Engineer: The target is a response regulator receiver protein from Fibrisoma.

Target sequence: MLHRNCPLIYVVDDDADDTYVLSVLFEENHKDCTVRFLKDGSDLMIRLTHSLDGRLPDLILLDLHMPILSGKEILQLLACDEQLRSIPVAVMSGSDEESVVKYCFQLGAAAFISKIKSYPQLVQAVDGLMKQCLFSTAD

Starting minibinder: QDEDEEIEEILNEYSNEPGDIDRIIFVLEYYIEPAEEEIEEAKDDEEEREKLEKRYRVLKQLLESFRELRERRRERRRRNQ

Backbone model:
Amino acid sequence: MLHRNCPLIYVVDDDADDTYVLSVLFEENHKDCTVRFLKDGSDLMIRLTHSLDGRLPDLILLDLHMPILSGKEILQLLACDEQLRSIPVAVMSGSDEESVVKYCFQLGAAAFISKIKSYPQLVQAVDGLMKQCLFSTAD
Amino acid sequence: QDEDEEIEEILNEYSNEPGDIDRIIFVLEYYIEPAEEEIEEAKDDEEEREKLEKRYRVLKQLLESFRELRERRRERRRRNQ
Repeated sequence: MLHRNCPLIYVVDDDADDTYVLSVLFEENHKDCTVRFLKDGSDLMIRLTHSLDGRLPDLILLDLHMPILSGKEILQLLACDEQLRSIPVAVMSGSDEESVVKYCFQLGAAAFISKIKSYPQLVQAVDGLMKQCLFSTAD
Repeated sequence: QDEDEEIEEILNEYSNEPGDIDRIIFVLEYYIEPAEEEIEEAKDDEEEREKLEKRYRVLKQLLESFRELRERRRERRRRNQ
């Protein structure tokens, strides 16, 4: 039985401070979501490959700069597979260099979020992302 | 960067069937190819060496996972033919 009111969100980020901020953000602003915090791309790829949550996530928030698998490399891998490619991905980075941003969108990223935002700005960015990626096909 | 361009060439070379698992496998093989050289070059930086060793262990695990998926899809197609 599908529950459209409970989106599954993966957050892939190895930084404890970033994940704490995002956990508070989702708890305060998006209580109707199930959010999984994954420390690196290995956790992401294992969950996607083994369907550990019984379904694919509805959205991935993906840190660009991680030590084991970079966000760009994860986007490249997701882009190669039809099912994985369909998952909306928002890339998060402390750098907004134009060439990196452009390449992420070329690989199919749905959005880009700069990590240097203030908390209210980050709330607004994530709220906009949620509306764009999770509810755009509802009416 | 030159590496990003090489990845794009691999993706384009195998782009005649969207979602082809072979593209994932070739990209992972490309990522793994420099493993021994990069780990050797980082011997004097224990933190970097440990990150590289973990990275390549993960990449090899992913590669094997996708090779197994490819075999399952090939077997499924044969049975359905």

Analyst: All structures and binding effects here are computed, not measured.

Engineer: Is a binder with glutamine in place of Glu8 and valine in place of Leu59 worth pursuing? Glu8 has no steady contact, and Leu59 rests on target Leu69.

Analyst: No, it is predicted to bind far worse, with no reliable placement on the target. Shorter valine may lose the hydrophobic contact and suit the helix less, though the swaps aren't separated.

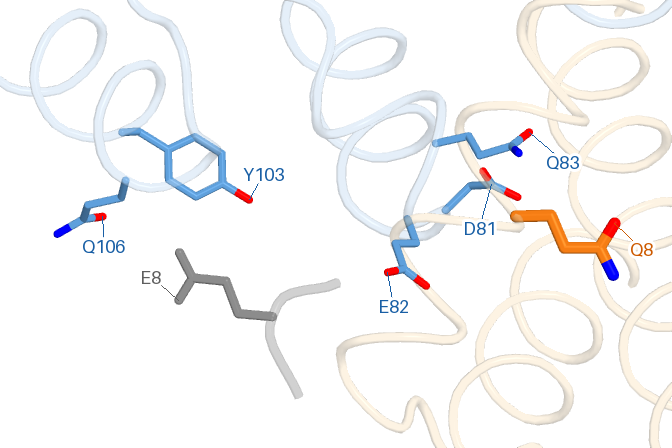
Glutamine in place of Glu8, overlaid on the parent's pose near target Glu82 and Tyr103, with the old side chain gray, the new orange and target residues blue. These views use one predicted model apiece and draw its polar contacts as dashes; the text follows the consensus of the predictions, so the two can differ.

Engineer: Suppose we put tyrosine in place of Lys51 and alanine in place of the binder's Leu69, neither of which holds a target contact. Is that an upgrade?

Analyst: Yes, a predicted upgrade, and this mutant becomes the parent. Tyr51 lies against target Ile68 and hydrogen-bonds to its backbone, while Ala69 grazes target Thr49. Tyrosine's ring and hydroxyl plausibly suit that exposed loop, but either swap could contribute.

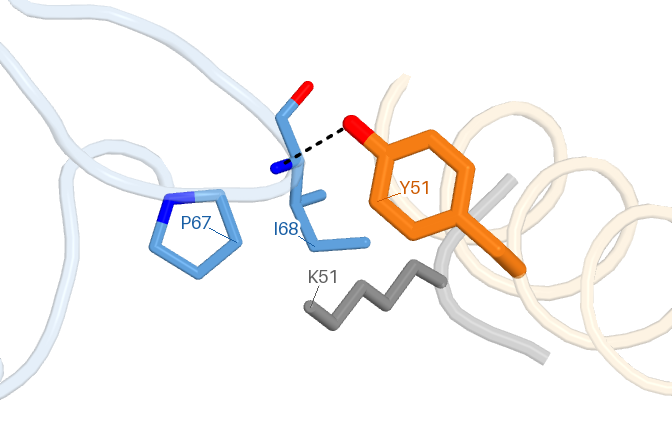
Tyrosine in place of Lys51, beside target Pro67 and Ile68.

Engineer: Does the binder outperform the parent with asparagine in place of Asp20, tryptophan in place of Ile24 and histidine in place of Tyr31? On the target, Asp20 brushes Cys80 and Asp81, Ile24 meets Cys80, and Tyr31 covers Glu73 and Leu77, hydrogen-bonding to Gln76 and the Glu73 backbone.

Analyst: No, it underperforms badly in prediction, and its position becomes uncertain. Tryptophan may be too bulky, or histidine too polar for target Leu77.

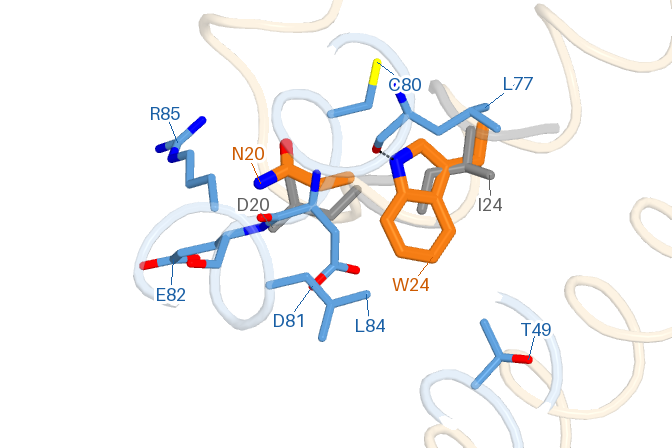
Tryptophan in place of Ile24 and asparagine in place of Asp20, near target Leu77, Cys80 and Asp81.

Engineer: What affinity change is expected from isoleucine in place of Asp20 and lysine in place of Arg23? Asp20 skims target Cys80 and Asp81, while Arg23 leans on Cys80 near the target's similarly charged Arg85.

Analyst: A large predicted decrease, with no dependable pose. Aspartate may stabilise the start of the binder's second helix, and lysine may replace arginine's packing poorly.

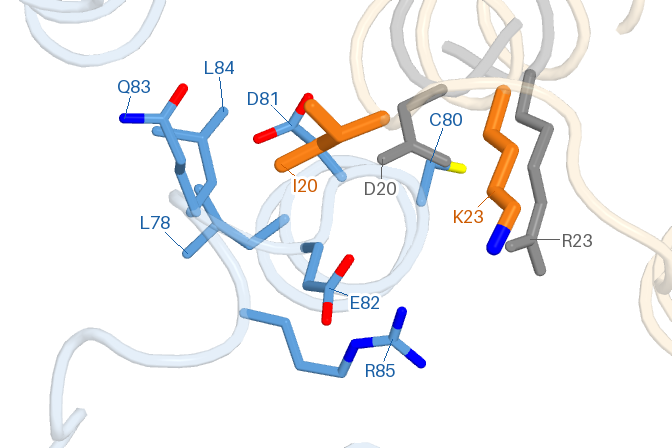
Isoleucine in place of Asp20 and lysine in place of Arg23, overlaid on the parent's pose near target Cys80 and Arg85.

Engineer: How do glutamate in place of Asp20 and leucine in place of Arg73 alter recognition? Asp20 has those same light contacts, and Arg73 has no steady partner.

Analyst: Predicted recognition worsens. Glu20 reaches target Asp81 and Glu82, while Leu73 finds no partner. Bringing negative charges together may be part of the cost.

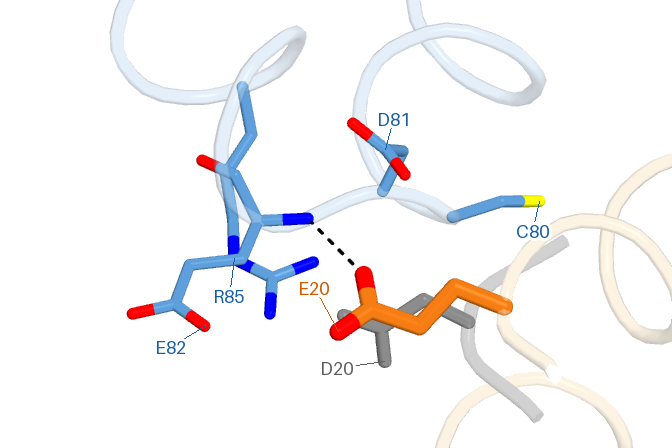
Glutamate in place of Asp20, near target Asp81 and Glu82.

Engineer: Is it worth pursuing glutamine in place of Leu11, phenylalanine in place of Tyr31 and arginine in place of Glu50? Leu11 touches target Cys80, Tyr31 packs and hydrogen-bonds along target Glu73, Gln76 and Leu77, and Glu50 has no partner.

Analyst: Yes, modelled binding improves, making this the parent. Phe31 keeps the packing on target Glu73 and Leu77 without the hydrogen bonds, and Gln11 and Arg50 make no steady contact. The hydroxyl appears dispensable, but these contacts don't explain the gain.

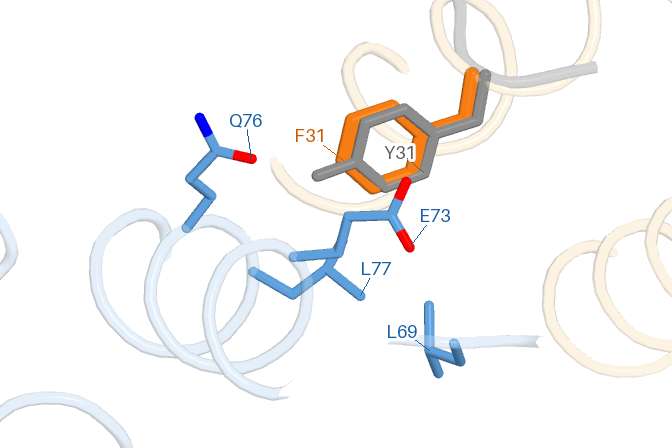
Phenylalanine in place of Tyr31, beside target Glu73, Gln76 and Leu77.

Engineer: Would glutamate in place of Asp20, tyrosine in place of Phe31 and glutamine in place of Tyr51 be an upgrade? Asp20 grazes target Cys80 through Glu82, Phe31 covers target Glu73 and Leu77, and Tyr51 holds target Ile68.

Analyst: No, a steep predicted downgrade. Tyr31 regains its bond to target Gln76, but Gln51 scarcely reaches target Ile68. Glu20 bonds to the target's Glu82 backbone while crowding the charges of Asp81 and Glu82. Lost loop packing and repulsion may both matter.

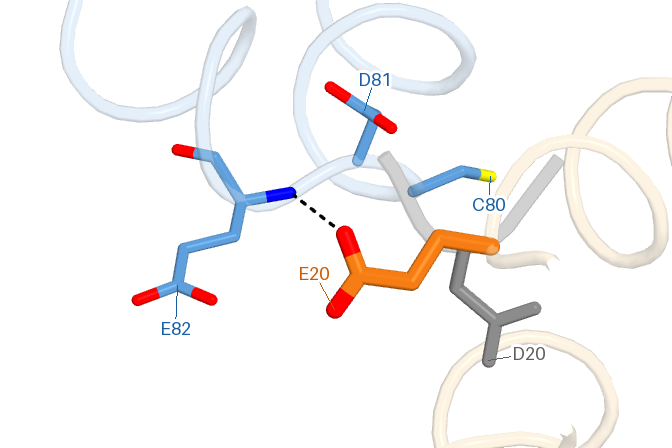
Glutamate in place of Asp20, near target Cys80, Asp81 and Glu82.

Engineer: Does a mutant with phenylalanine in place of Ile24 and glutamate in place of Leu62 beat the parent? Ile24 now sits against target Asp81, and Leu62 against target Met45 and Ile46.

Analyst: No, it falls far behind in prediction and has no trustworthy pose. Burying a charge against hydrophobic side chains is usually costly, and the ring may overfill position 24.

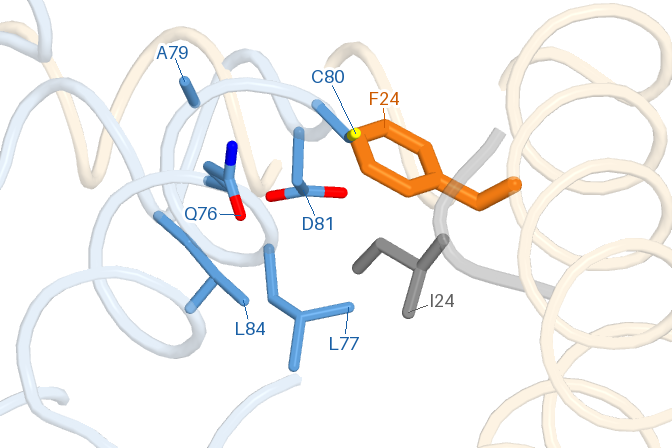
Phenylalanine in place of Ile24, overlaid on the parent's pose near target Leu77, Cys80 and Asp81.

Engineer: What is expected from proline in place of Ser15, lysine in place of Arg73 and glutamate in place of Arg76? Ser15 has no partner. Both arginines form salt bridges with target Asp53, and Arg73 also packs and hydrogen-bonds at target Leu52.

Analyst: A decrease in predicted affinity. None of the new residues holds a contact, although binder Ser65 gains a hydrogen bond to target His50. Losing both salt bridges is a plausible cause.

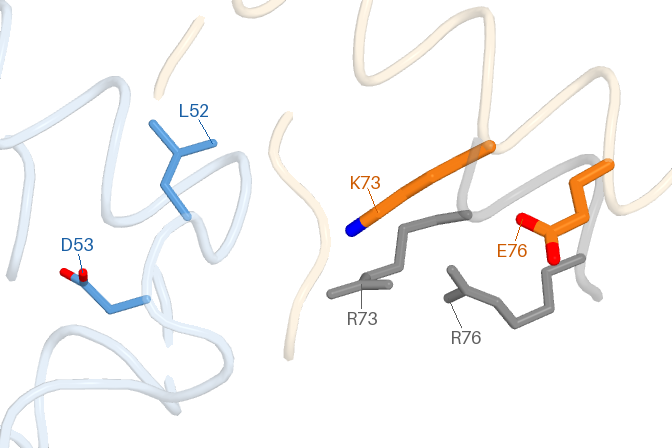
Lysine in place of Arg73 and glutamate in place of Arg76, near target Leu52 and Asp53.

Engineer: How does recognition respond to alanine in place of Gly19 and valine in place of Ile21? Gly19 has no contact, and Ile21 just reaches target Leu52 and Asp81.

Analyst: It worsens in the model. Ala19 has no partner, and Val21 brushes only target Asp81. Binder Ser65 and Arg72 gain hydrogen bonds to target His50, but binder Arg76 loses its salt bridge. Valine may be too short, or the loop may need glycine's flexibility.

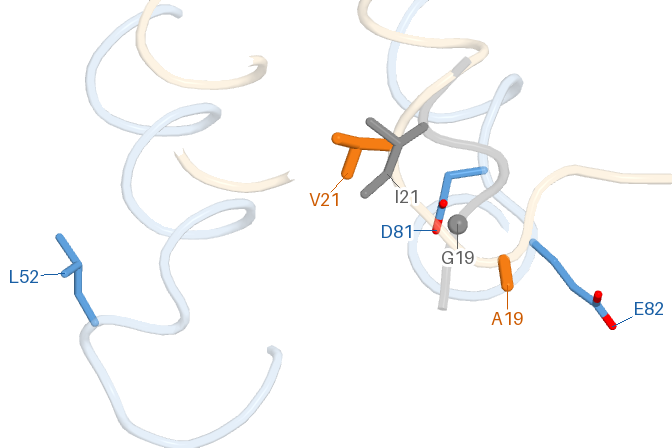
Valine in place of Ile21 and alanine in place of Gly19, near target Leu52, Asp81 and Glu82.

Engineer: Are valine in place of Ile24 and glycine in place of Ser65 worth pursuing? Ile24 meets target Asp81, and Ser65 lightly touches target Ile46 and Thr49.

Analyst: No, predicted binding is much weaker, with no clear placement. Glycine could destabilise the third helix, though valine's smaller size might also count.

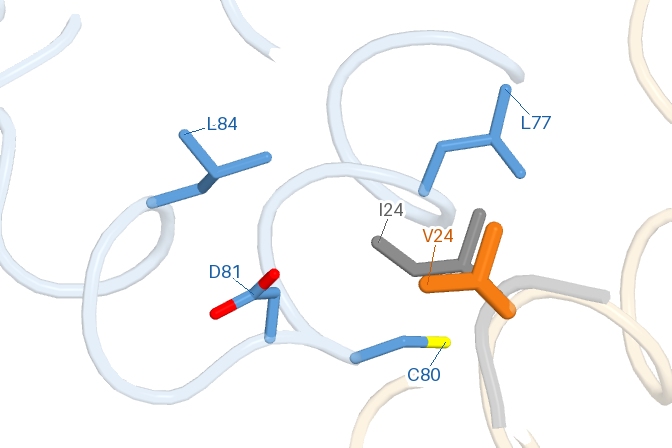
Valine in place of Ile24, near target Leu77, Cys80 and Asp81.

Engineer: Suppose we combine leucine in place of Ile21 with valine in place of Ile24. Ile21 grazes target Leu52 and Asp81, and Ile24 rests on Asp81. An upgrade?

Analyst: Yes, a computed upgrade, and it becomes the parent. Leu21 packs against target Leu52 and Asp81, and Val24 against target Cys80. Binder Gln61, Phe66 and Arg72 gain contacts with target Ile46, Leu84 and Thr49, respectively, suggesting a snugger fit. Valine is therefore acceptable beside Leu21, which casts suspicion on the earlier glycine.

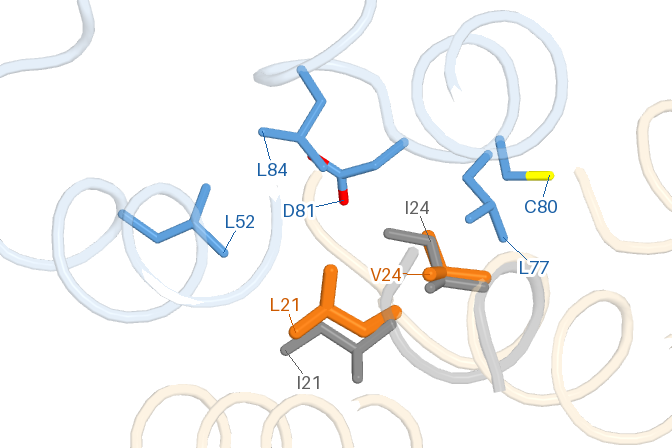
Valine in place of Ile24 and leucine in place of Ile21, near target Leu52, Cys80 and Asp81.

Engineer: Do lysine in place of Pro18, histidine in place of Phe31 and tyrosine in place of Val58 outperform the parent? The old residues respectively brush target Glu82, cover target Glu73 and Leu77, and touch target Ile68.

Analyst: No, the mutant is predicted to do far worse, without a settled pose. Histidine again may cover target Leu77 poorly, and tyrosine could crowd target Ile68.

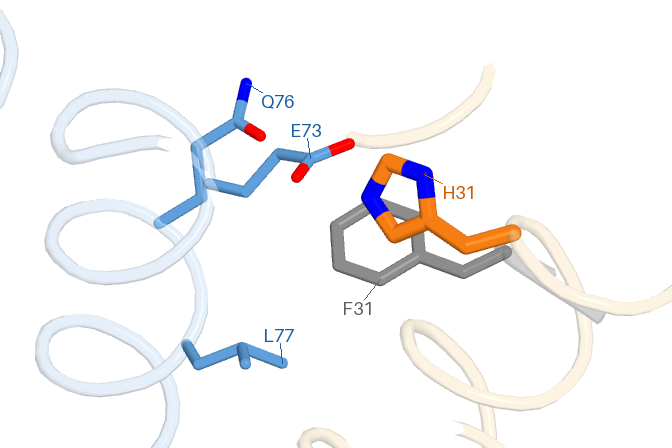
Histidine in place of Phe31, near target Glu73, Gln76 and Leu77.

Engineer: What affinity change comes with alanine in place of Asn12 and aspartate in place of Asn16? Neither asparagine has a steady target contact.

Analyst: None to speak of is predicted, so the parent stays. The replacements also lack contacts, which probably explains the tolerance.

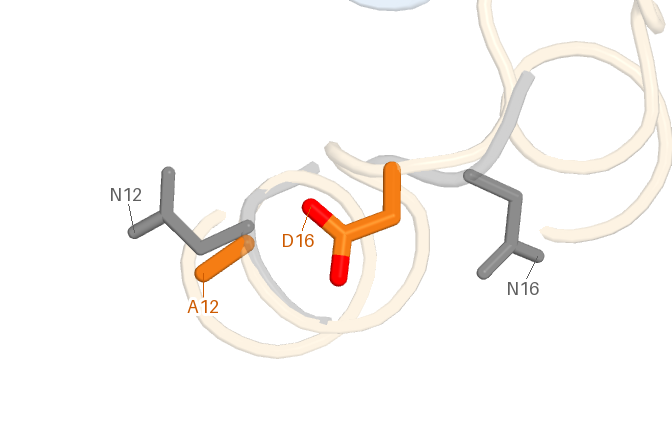
Aspartate in place of Asn16 and alanine in place of Asn12, with no target residue close enough to draw.

Engineer: How do glutamate in place of Asp20, tyrosine in place of Phe31 and histidine in place of Arg73 affect recognition? Asp20 now has no partner, Phe31 covers target Glu73 and Leu77, and Arg73 bridges to target Asp81 and hydrogen-bonds to Gln83.

Analyst: Modelled recognition worsens. Tyr31 adds a bond to target Gln76, and binder Ser65 one to target Thr49, but Glu20 and His73 hold no contacts. The lost salt bridge may matter. So may Glu20, perhaps through loop shape, since no repulsion with the target appears here.

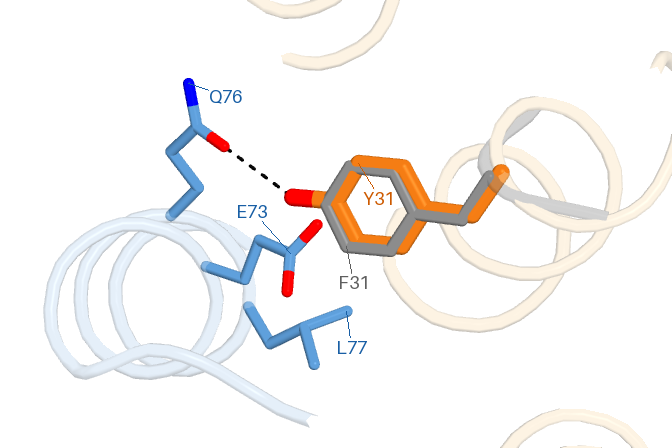
Tyrosine in place of Phe31, beside target Glu73, Gln76 and Leu77.

Engineer: Is it worth pursuing glycine in place of Pro18, tryptophan in place of Phe31 and lysine in place of Arg73? Pro18 skims target Glu82, and the other two have the contacts just described.

Analyst: Not for binding, which is predicted to be about unchanged. Trp31 spans target Glu73, Gln76 and Leu77. Gly18 loses contact, Lys73 only grazes target Gln83, and binder Val27 leaves target Cys80. The broader ring may offset these losses, or Arg73's bridge may matter little.

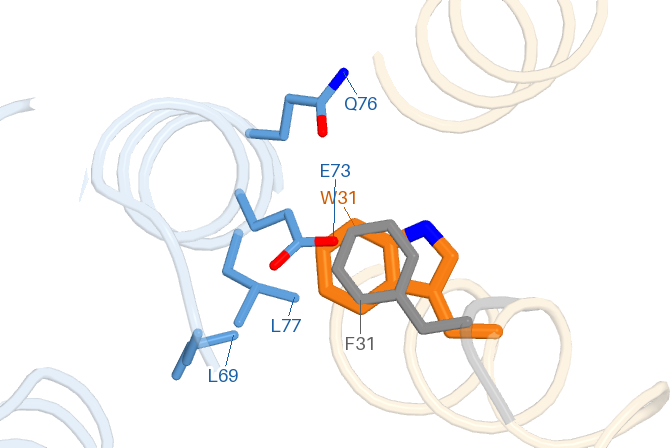
Tryptophan in place of Phe31, beside target Glu73, Gln76 and Leu77.

Engineer: Which design comes out best, and what does this target want?

Analyst: The parent carrying Gln11, Leu21, Val24, Phe31, Arg50, Tyr51 and Ala69, which is predicted to bind far better than the start, with a confidently modelled interface.

Final sequence: QDEDEEIEEIQNEYSNEPGDLDRVIFVLEYFIEPAEEEIEEAKDDEEERRYLEKRYRVLKQLLESFREARERRRERRRRNQ

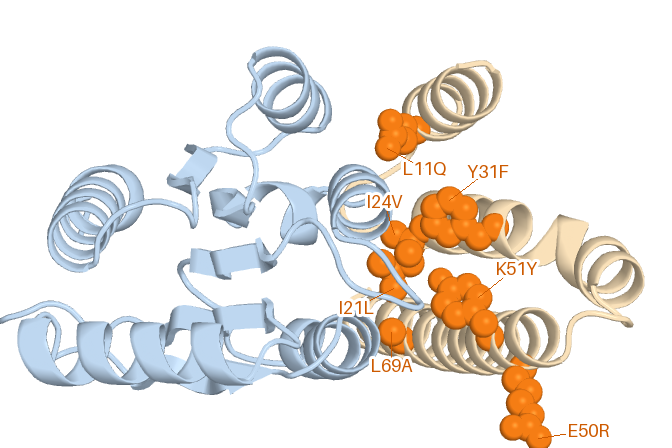
The final complex, with the target pale blue, the binder pale orange and side chains changed from the start as orange spheres.

Analyst: The predictions favor aliphatic binder residues at 21, 24, 27 and 28 against target Leu52, Leu77, Cys80 and Asp81, and a hydrophobic ring at 31 over Leu77. They favor Tyr51, Arg55 and compact Val58 around target Ile68, with Leu62 and Phe66 on target Met45. At the edges, binder Arg72 and Arg76 pair with target Asp53, and binder Asp4 with target Lys72.

Since the swaps come in groups, individual blame is uncertain. Still, the predictions favor keeping binder Asp20 and Leu59, and avoiding aromatics at 24 or 58, histidine at 31, negative charge at 62 or 76, and glycine at 65.